Designing a nanobody against a polyhydroxyalkanoic acid system protein

The target was a polyhydroxyalkanoic acid system protein from Candidatus Accumulibacter.

Target sequence: MSDINIRRQHGKTRADARSSAEHMASELKEEFDLDYAWNGDVMRFKRPGLTGELSLDDSEVTLHIHLGFLLFALKPTIEREVHRFFDENFPT

Starting nanobody, numbered sequentially along the chain: DVQLQESGGGSVQAGGSLTLSCTASGLTFRGVLMGWYRQAPGKERELIATISREGIAYYKDSVQGRFIITRDNTGDNTKSTVTLQMNRLKPEDTAVYYCNTIVLRGLRQTWGQGTRVTVSS

Folding the sequences together gives this model.
């Protein structure tokens, strides 16, 4: 399975959650050289070998990343970094 | 700063075998993934096999079962050698084969100069 899925109660206002998501997106952009854009409350990421989306509502943040063939073997490394960025921006 | 050196290309008849080798080195080498691509004349370069630092390998369907990628790391992340054993070669395997590495920061790729493989029928 080449997917990374994270779901968490964020415990923030909607505005603060959005700010945290934007900060995490900038970290992902630098680390993985990806582009991102919002469409409503969904942010979509992309680069060769990696696509994903982050969704926000009033209580939860959800992240899904799919890895293509180029990056299959890096899944453990990428997942560790994604969890680290996620935990930094949406602490439990 | 990362340097890749391929070797092992050549000519072989269909059904034969060849072994390609690639050494990645550099003072600041931090390759996380290494792999082999190939490019036939007039075609796009295609990824055929990858291997992680931990030895996890993946193959394109067209080479699965015929090609074996292995990796040997020496030193303190400063040198890695990857080998591609190519068995039961077919004329459609004729291409220039490129070694490639991906480093974590930016997932930046570095390419070798390529080694030619010709498979005659």
């Amino acid at each position: 399975m080449s997917d990374i899925n994270i779901r968490r109660q964020h415990g923030k206002t909607r505005a603060d959650a959005r700010s945290s998501a934007e900060h995490m997106a900038s970290e992902l952009k630098e680390e993985f050289d990806l582009d991102y854009a919002w469409n409503g409350d969904v942010m979509r990421f992309k680069r060769p070998g990696l696509t994903g989306e982050l969704s926000l509502d009033d209580s939860e943040v959800t992240l899904h990343i799919h890895l293509g063939f180029l990056l299959f073997a890096l899944k453990p490394t990428i997942e560790r970094e994604v969890h680290r960025f996620f935990d930094e921006n949406f602490p439990t | 700063d990362v340097q890749l050196q391929e070797s092992g290309g050549g000519s072989v008849q269909a059904g034969g075998s060849l072994t390609l080798s690639c050494t990645a080195s550099g003072l600041t080498f931090r390759g996380v993934l290494m792999g082999w691509y190939r490019q036939a004349p007039g075609k796009e370069r295609e990824l055929i096999a990858t291997i992680s630092r931990e030895g996890i390998a993946y193959y394109k369907d067209s080479v699965q079962g015929r090609f074996i990628i292995t990796r040997d790391n020496t030193g303190d992340n400063t040198k890695s050698t990857v080998t591609l054993q190519m068995n039961r070669l077919k004329p459609e395997d004729t291409a220039v084969y490129y070694c490639n590495t991906i480093v974590l920061r930016g997932l930046r790729q570095t390419w070798g100069q390529g080694t030619r493989v010709t498979v005659s029928s």

All structures and binding outcomes here are predictions, with no experimental measurements behind them.

Step 1 paired I102L with L107I in the binder's CDR3 loop. I102 had rested against target L70, and L107 against target F32, R47 and L71. The pair was predicted to be deleterious, so the starting design remained the baseline. No reliable bound structure emerged. Both substitutions only moved a side-chain branch, suggesting that shape mattered at one or both sites.

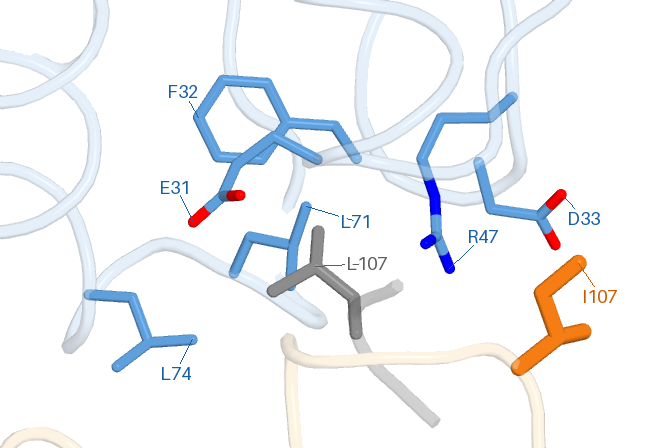
L107I overlaid on the earlier pose, with the old side chain in gray, the new one in orange, and target E31, F32, D33, R47, L71 and L74 in blue. These views use one predicted model apiece and draw its polar contacts as dashes; some don't hold up in repeat predictions, and the text doesn't count them.

Step 2 introduced S52D in CDR2, where the serine lay against target A73. This was predicted to diminish binding and was dropped. The variant could not be placed with confidence, but a larger, charged group plausibly fitted poorly beside a nonpolar target loop.

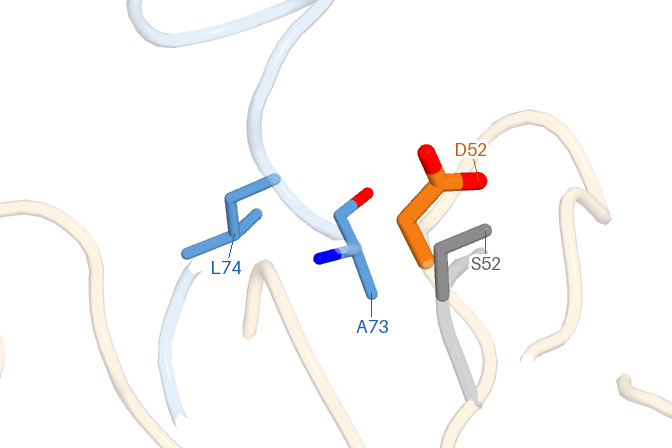
S52D with target A73 and L74.

Step 3 made the substitution A57L at a CDR2 position with no stable target contact. It was predicted to be beneficial and became the baseline. The leucine only grazed target F72, while binder I56 gained contact with target P76 and binder Y58 lost target F72 and A73. The benefit may have come from a shift in how CDR2 sat.

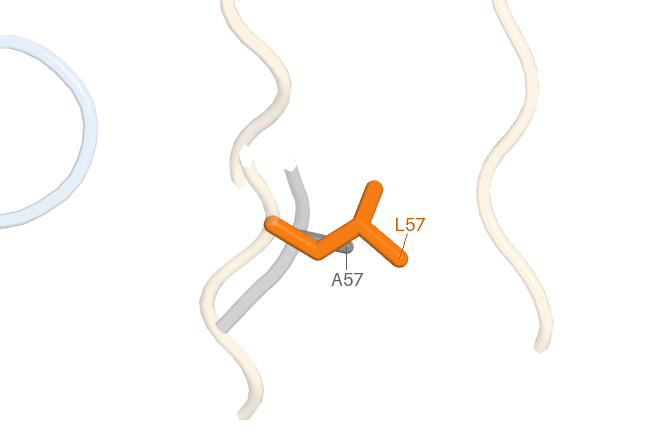
A57L, with no target residue near enough to be drawn.

Step 4 tried S52L, replacing the serine next to target A73. The prediction was strongly deleterious, and serine stayed. No dependable binding geometry was found. Since leucine is nonpolar and had fared badly like aspartate, limited room seemed a likelier explanation than charge alone.

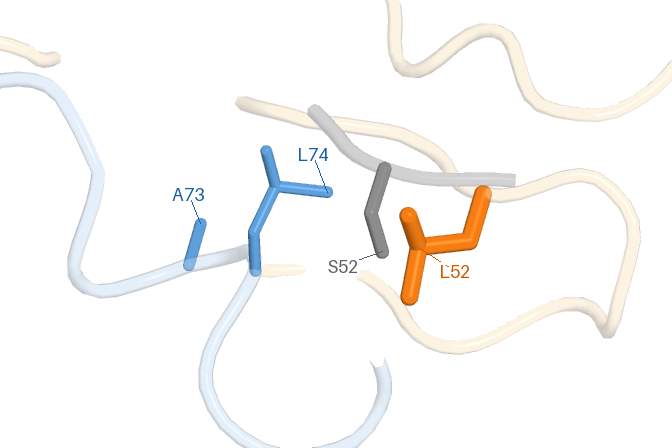
S52L with target A73 and L74.

Step 5 placed E54P in CDR2, where the glutamate had brushed target T77. Binding was predicted to diminish, leaving the baseline unchanged. Proline made no lasting target contact, although binder S52 gained a hydrogen bond to the backbone of target A73. Proline's rigid backbone or the loss of negative charge may have outweighed that gain.

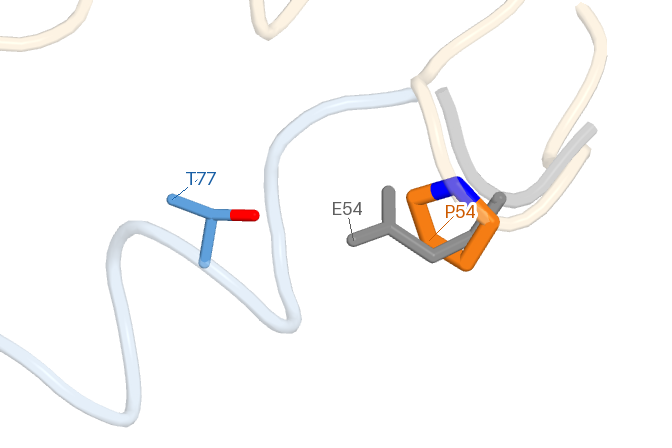
E54P with target T77.

Step 6 tested L107R, changing the leucine nestled among target F32, R47 and L71. It was predicted to diminish binding sharply and was discarded. The complex could not be modelled reliably, but arginine would probably have brought a positive charge into a largely hydrophobic site, close to another on target R47.

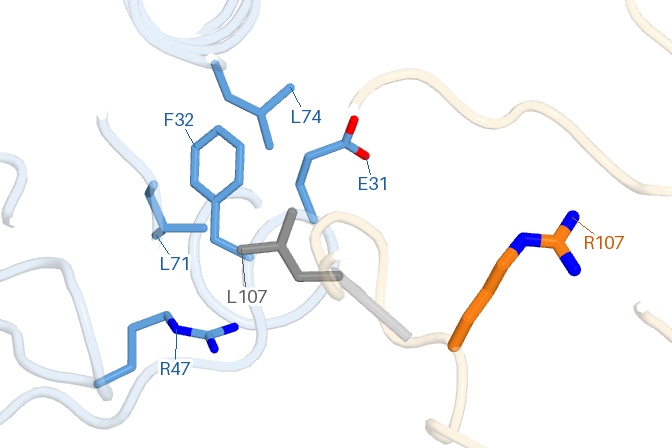
L107R overlaid on the earlier pose, with target E31, F32, R47, L71 and L74.

Step 7 combined V32I in CDR1 with L57F. Binder V32 had leaned on target L74, and L57 had lightly touched target F72. Together they were predicted to be deleterious, and neither was kept. Isoleucine retained the contact with target L74, whereas phenylalanine found no consistent partner. Extra bulk apparently bought nothing, though the cost could not be assigned to either substitution.

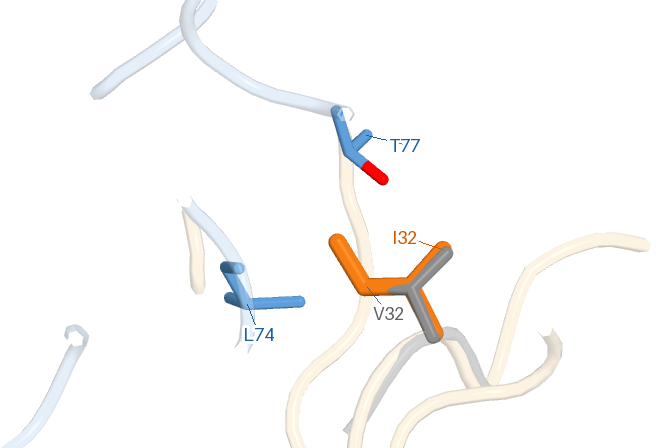
V32I with target L74 and T77.

Step 8 joined L57I with L107M. The first leucine had skimmed target F72, and the second had sat against target F32, R47 and L71. This combination was predicted to boost binding, and both substitutions entered the baseline. I57 remained peripheral, while M107 kept the old contacts and added target D33. Binder R105 gained a salt bridge to target E31, and binder L104 lost contact with target E81. Flexible methionine may have fitted its site better, but its effect was not isolated.

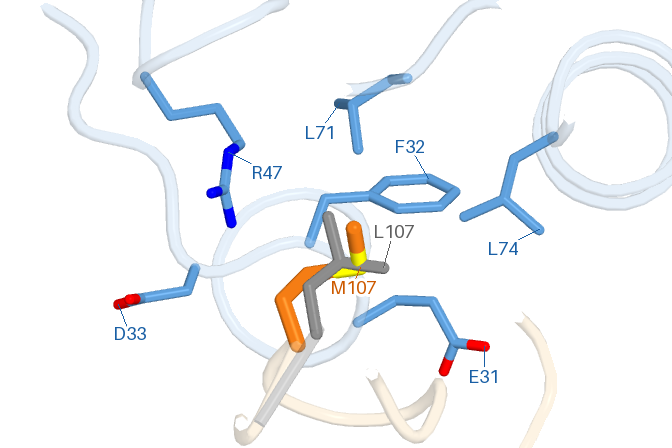
L107M with target E31, F32, D33, R47, L71 and L74.

Step 9 made S52T, adding a methyl group to the residue beside target A73. The substitution was predicted to be highly deleterious and was rejected. No trustworthy complex resulted. With charged, nonpolar and polar replacements all disfavored, their shared feature, greater size than serine, pointed to a tight space.

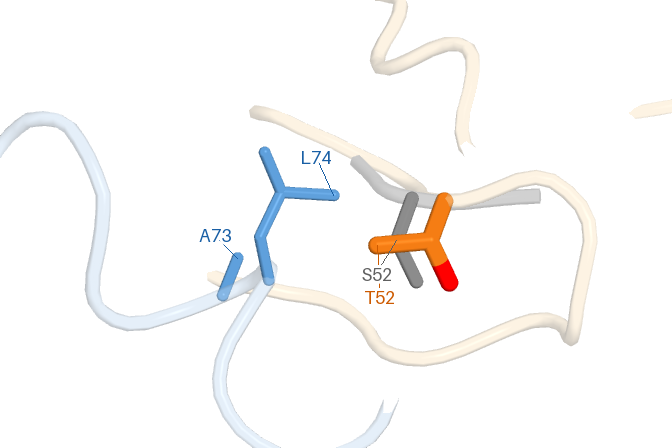
S52T with target A73 and L74.

Step 10 introduced R105Y in CDR3, where arginine had formed salt bridges with target E30 and E31. Predicted binding diminished greatly, so arginine was retained. Tyrosine made only glancing contact with target E31, and binder G106 lost a backbone hydrogen bond to target E30. A neutral ring was presumably a poor replacement for a positive charge facing two carboxylates.

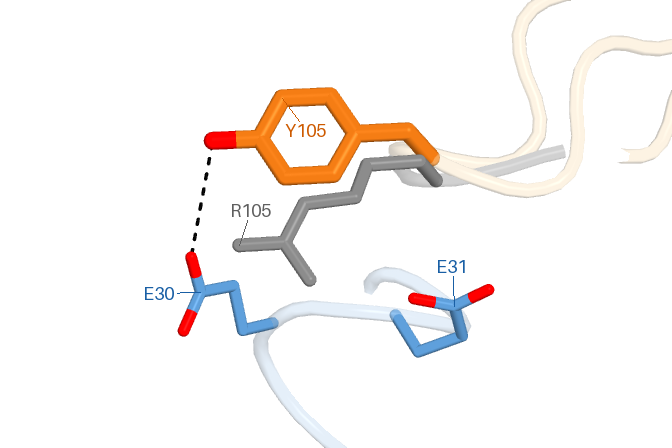
R105Y with target E30 and E31.

Step 11 tested Y58D in CDR2, at a tyrosine that lay against target F69. It was predicted to be deleterious, and the baseline stood. Aspartate touched target F69 and F72, and binder K60 also reached target F69. These added contacts did not explain the result, although placing a carboxylate against aromatic rings could have carried a desolvation cost.

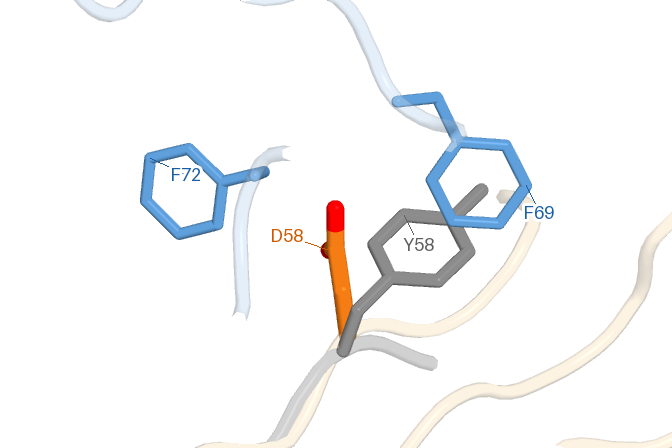
Y58D with target F69 and F72.

Step 12 coupled E54Q with L104R. In the baseline, binder E54 formed a salt bridge with target R80, and L104 in CDR3 contacted target F32 and T77. The pair was predicted to diminish binding markedly and was set aside. The binding arrangement was uncertain. Losing the salt bridge, putting a charge beside target F32, or both could have been responsible.

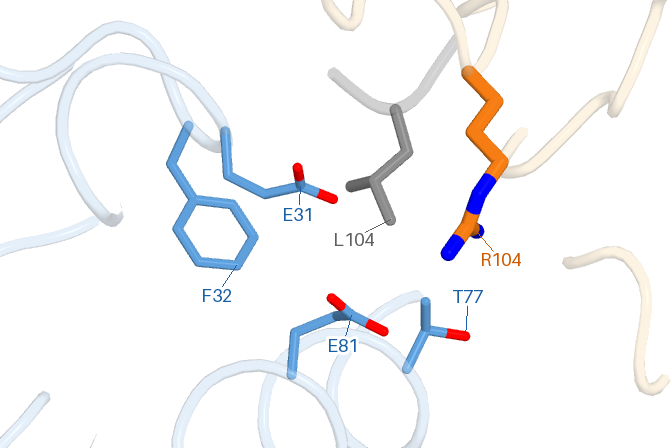
L104R overlaid on the earlier pose, with target E31, F32, T77 and E81.

Step 13 brought together V32L and M107Q. The valine had touched target L74, and the methionine target F32, D33, R47 and L71. A strongly deleterious effect was predicted, and neither went forward. There was no reliable structure to inspect. Glutamine's polar amide may have suited the site poorly, in keeping with L107R, but the larger residue at binder position 32 could also have contributed.

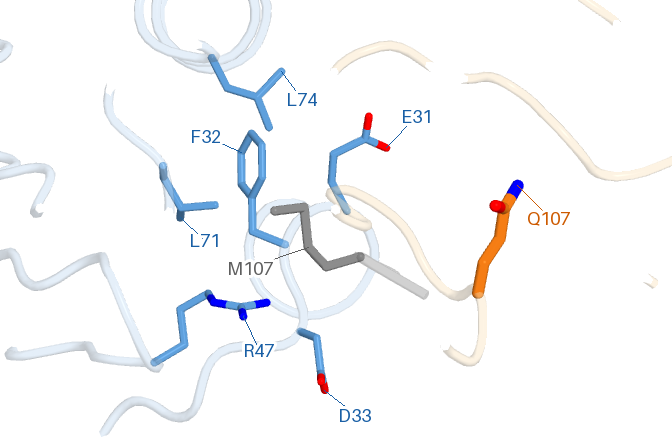
M107Q overlaid on the earlier pose, with target E31, F32, D33, R47, L71 and L74.

Step 14 applied Y58N and R105N, replacing the ring against target F69 and the charge paired with target E30 and E31. These were predicted to diminish binding severely, and the baseline was kept. No convincing bound arrangement appeared. Each position had already resisted a single substitution, so both the lost ring and the lost charge plausibly mattered.

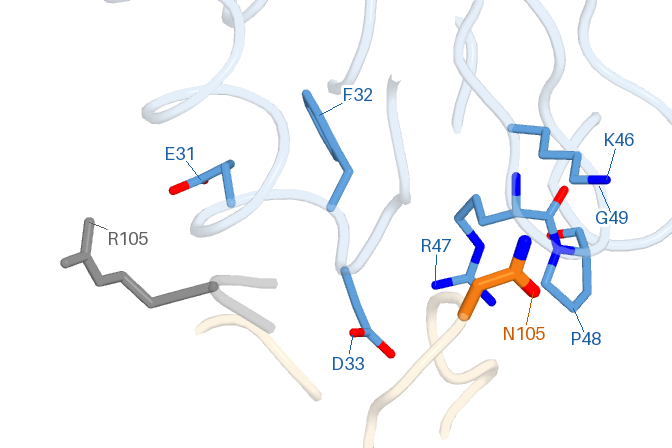
R105N overlaid on the earlier pose, with target E31, F32, D33, K46, R47, P48 and G49.

Step 15 made L104H, at the leucine touching target F32 and T77. Histidine was predicted to be very deleterious and was not adopted. It formed a hydrogen bond to target E31, but the leucine's packing disappeared and binder R105 lost its salt bridge to target E30. The new bond apparently could not repay those losses.

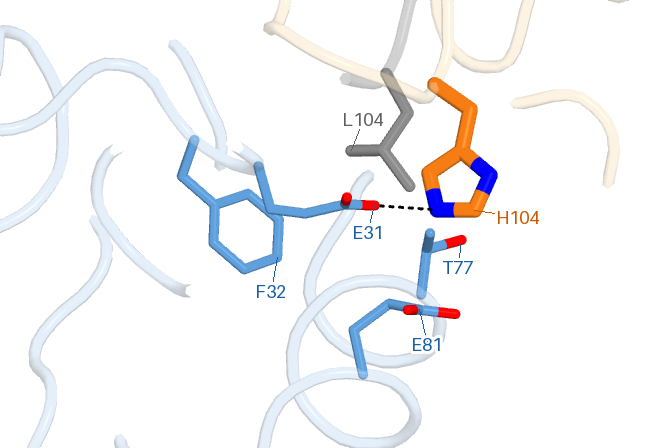
L104H with target E31, F32, T77 and E81.

Step 16 introduced V32S, at the binder valine resting on target L74. It was predicted to boost binding and became the baseline. Serine scarcely reached target L74, but binder R30 gained a salt bridge to target E31, binder L33 met target A73, and binder R105 packed against target E31. Binder G106 lost its backbone hydrogen bond to target E30. A smaller side chain may have let its CDR1 neighbors settle closer to the target.

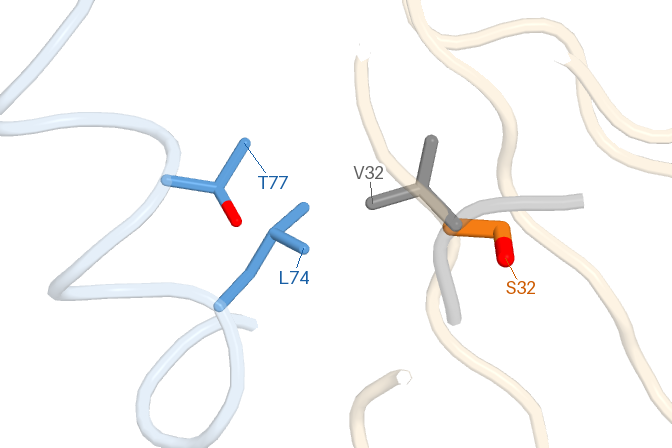
V32S with target L74 and T77.

The best design carried V32S, A57I and L107M. Together they were predicted to boost binding greatly over the start, with moderate confidence in the modelled interface.

Final sequence: DVQLQESGGGSVQAGGSLTLSCTASGLTFRGSLMGWYRQAPGKERELIATISREGIIYYKDSVQGRFIITRDNTGDNTKSTVTLQMNRLKPEDTAVYYCNTIVLRGMRQTWGQGTRVTVSS

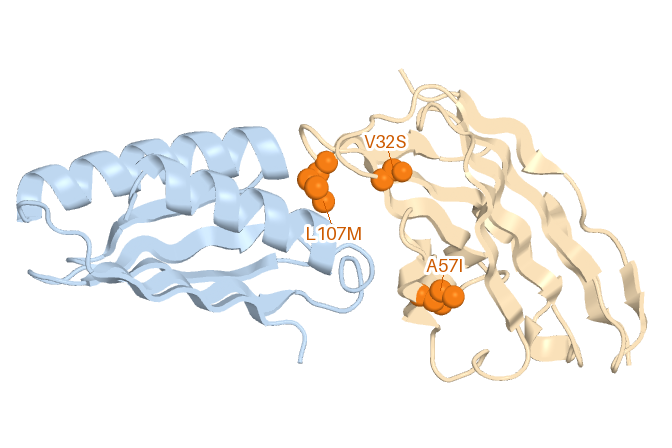
The whole final complex, with the target in pale blue, the binder in pale orange and the side chains that differ from the start as orange spheres.

Overall, the predictions favored a binder that covered the target's nonpolar loop from F69 to L74, using L33, framework L47, I56, Y58 and M107. In CDR3 they favored leucine at 104 and a hydrophobic residue such as methionine at 107, both against target F32. The acidic target pair E30 and E31 called for positive charge, supplied by binder R105, with binder R30 and the backbone of G106 also engaging target E31.

Small side chains were favored at binder positions 32 and 52, with serine the best tried at each. Glutamate was preferred to proline at 54, and leucine or isoleucine suited 57 despite little direct contact. The predictions argued against enlarging binder position 52, removing the charge at 105, or putting the tested polar and charged groups in place of the packing side chains at 58, 104 and 107.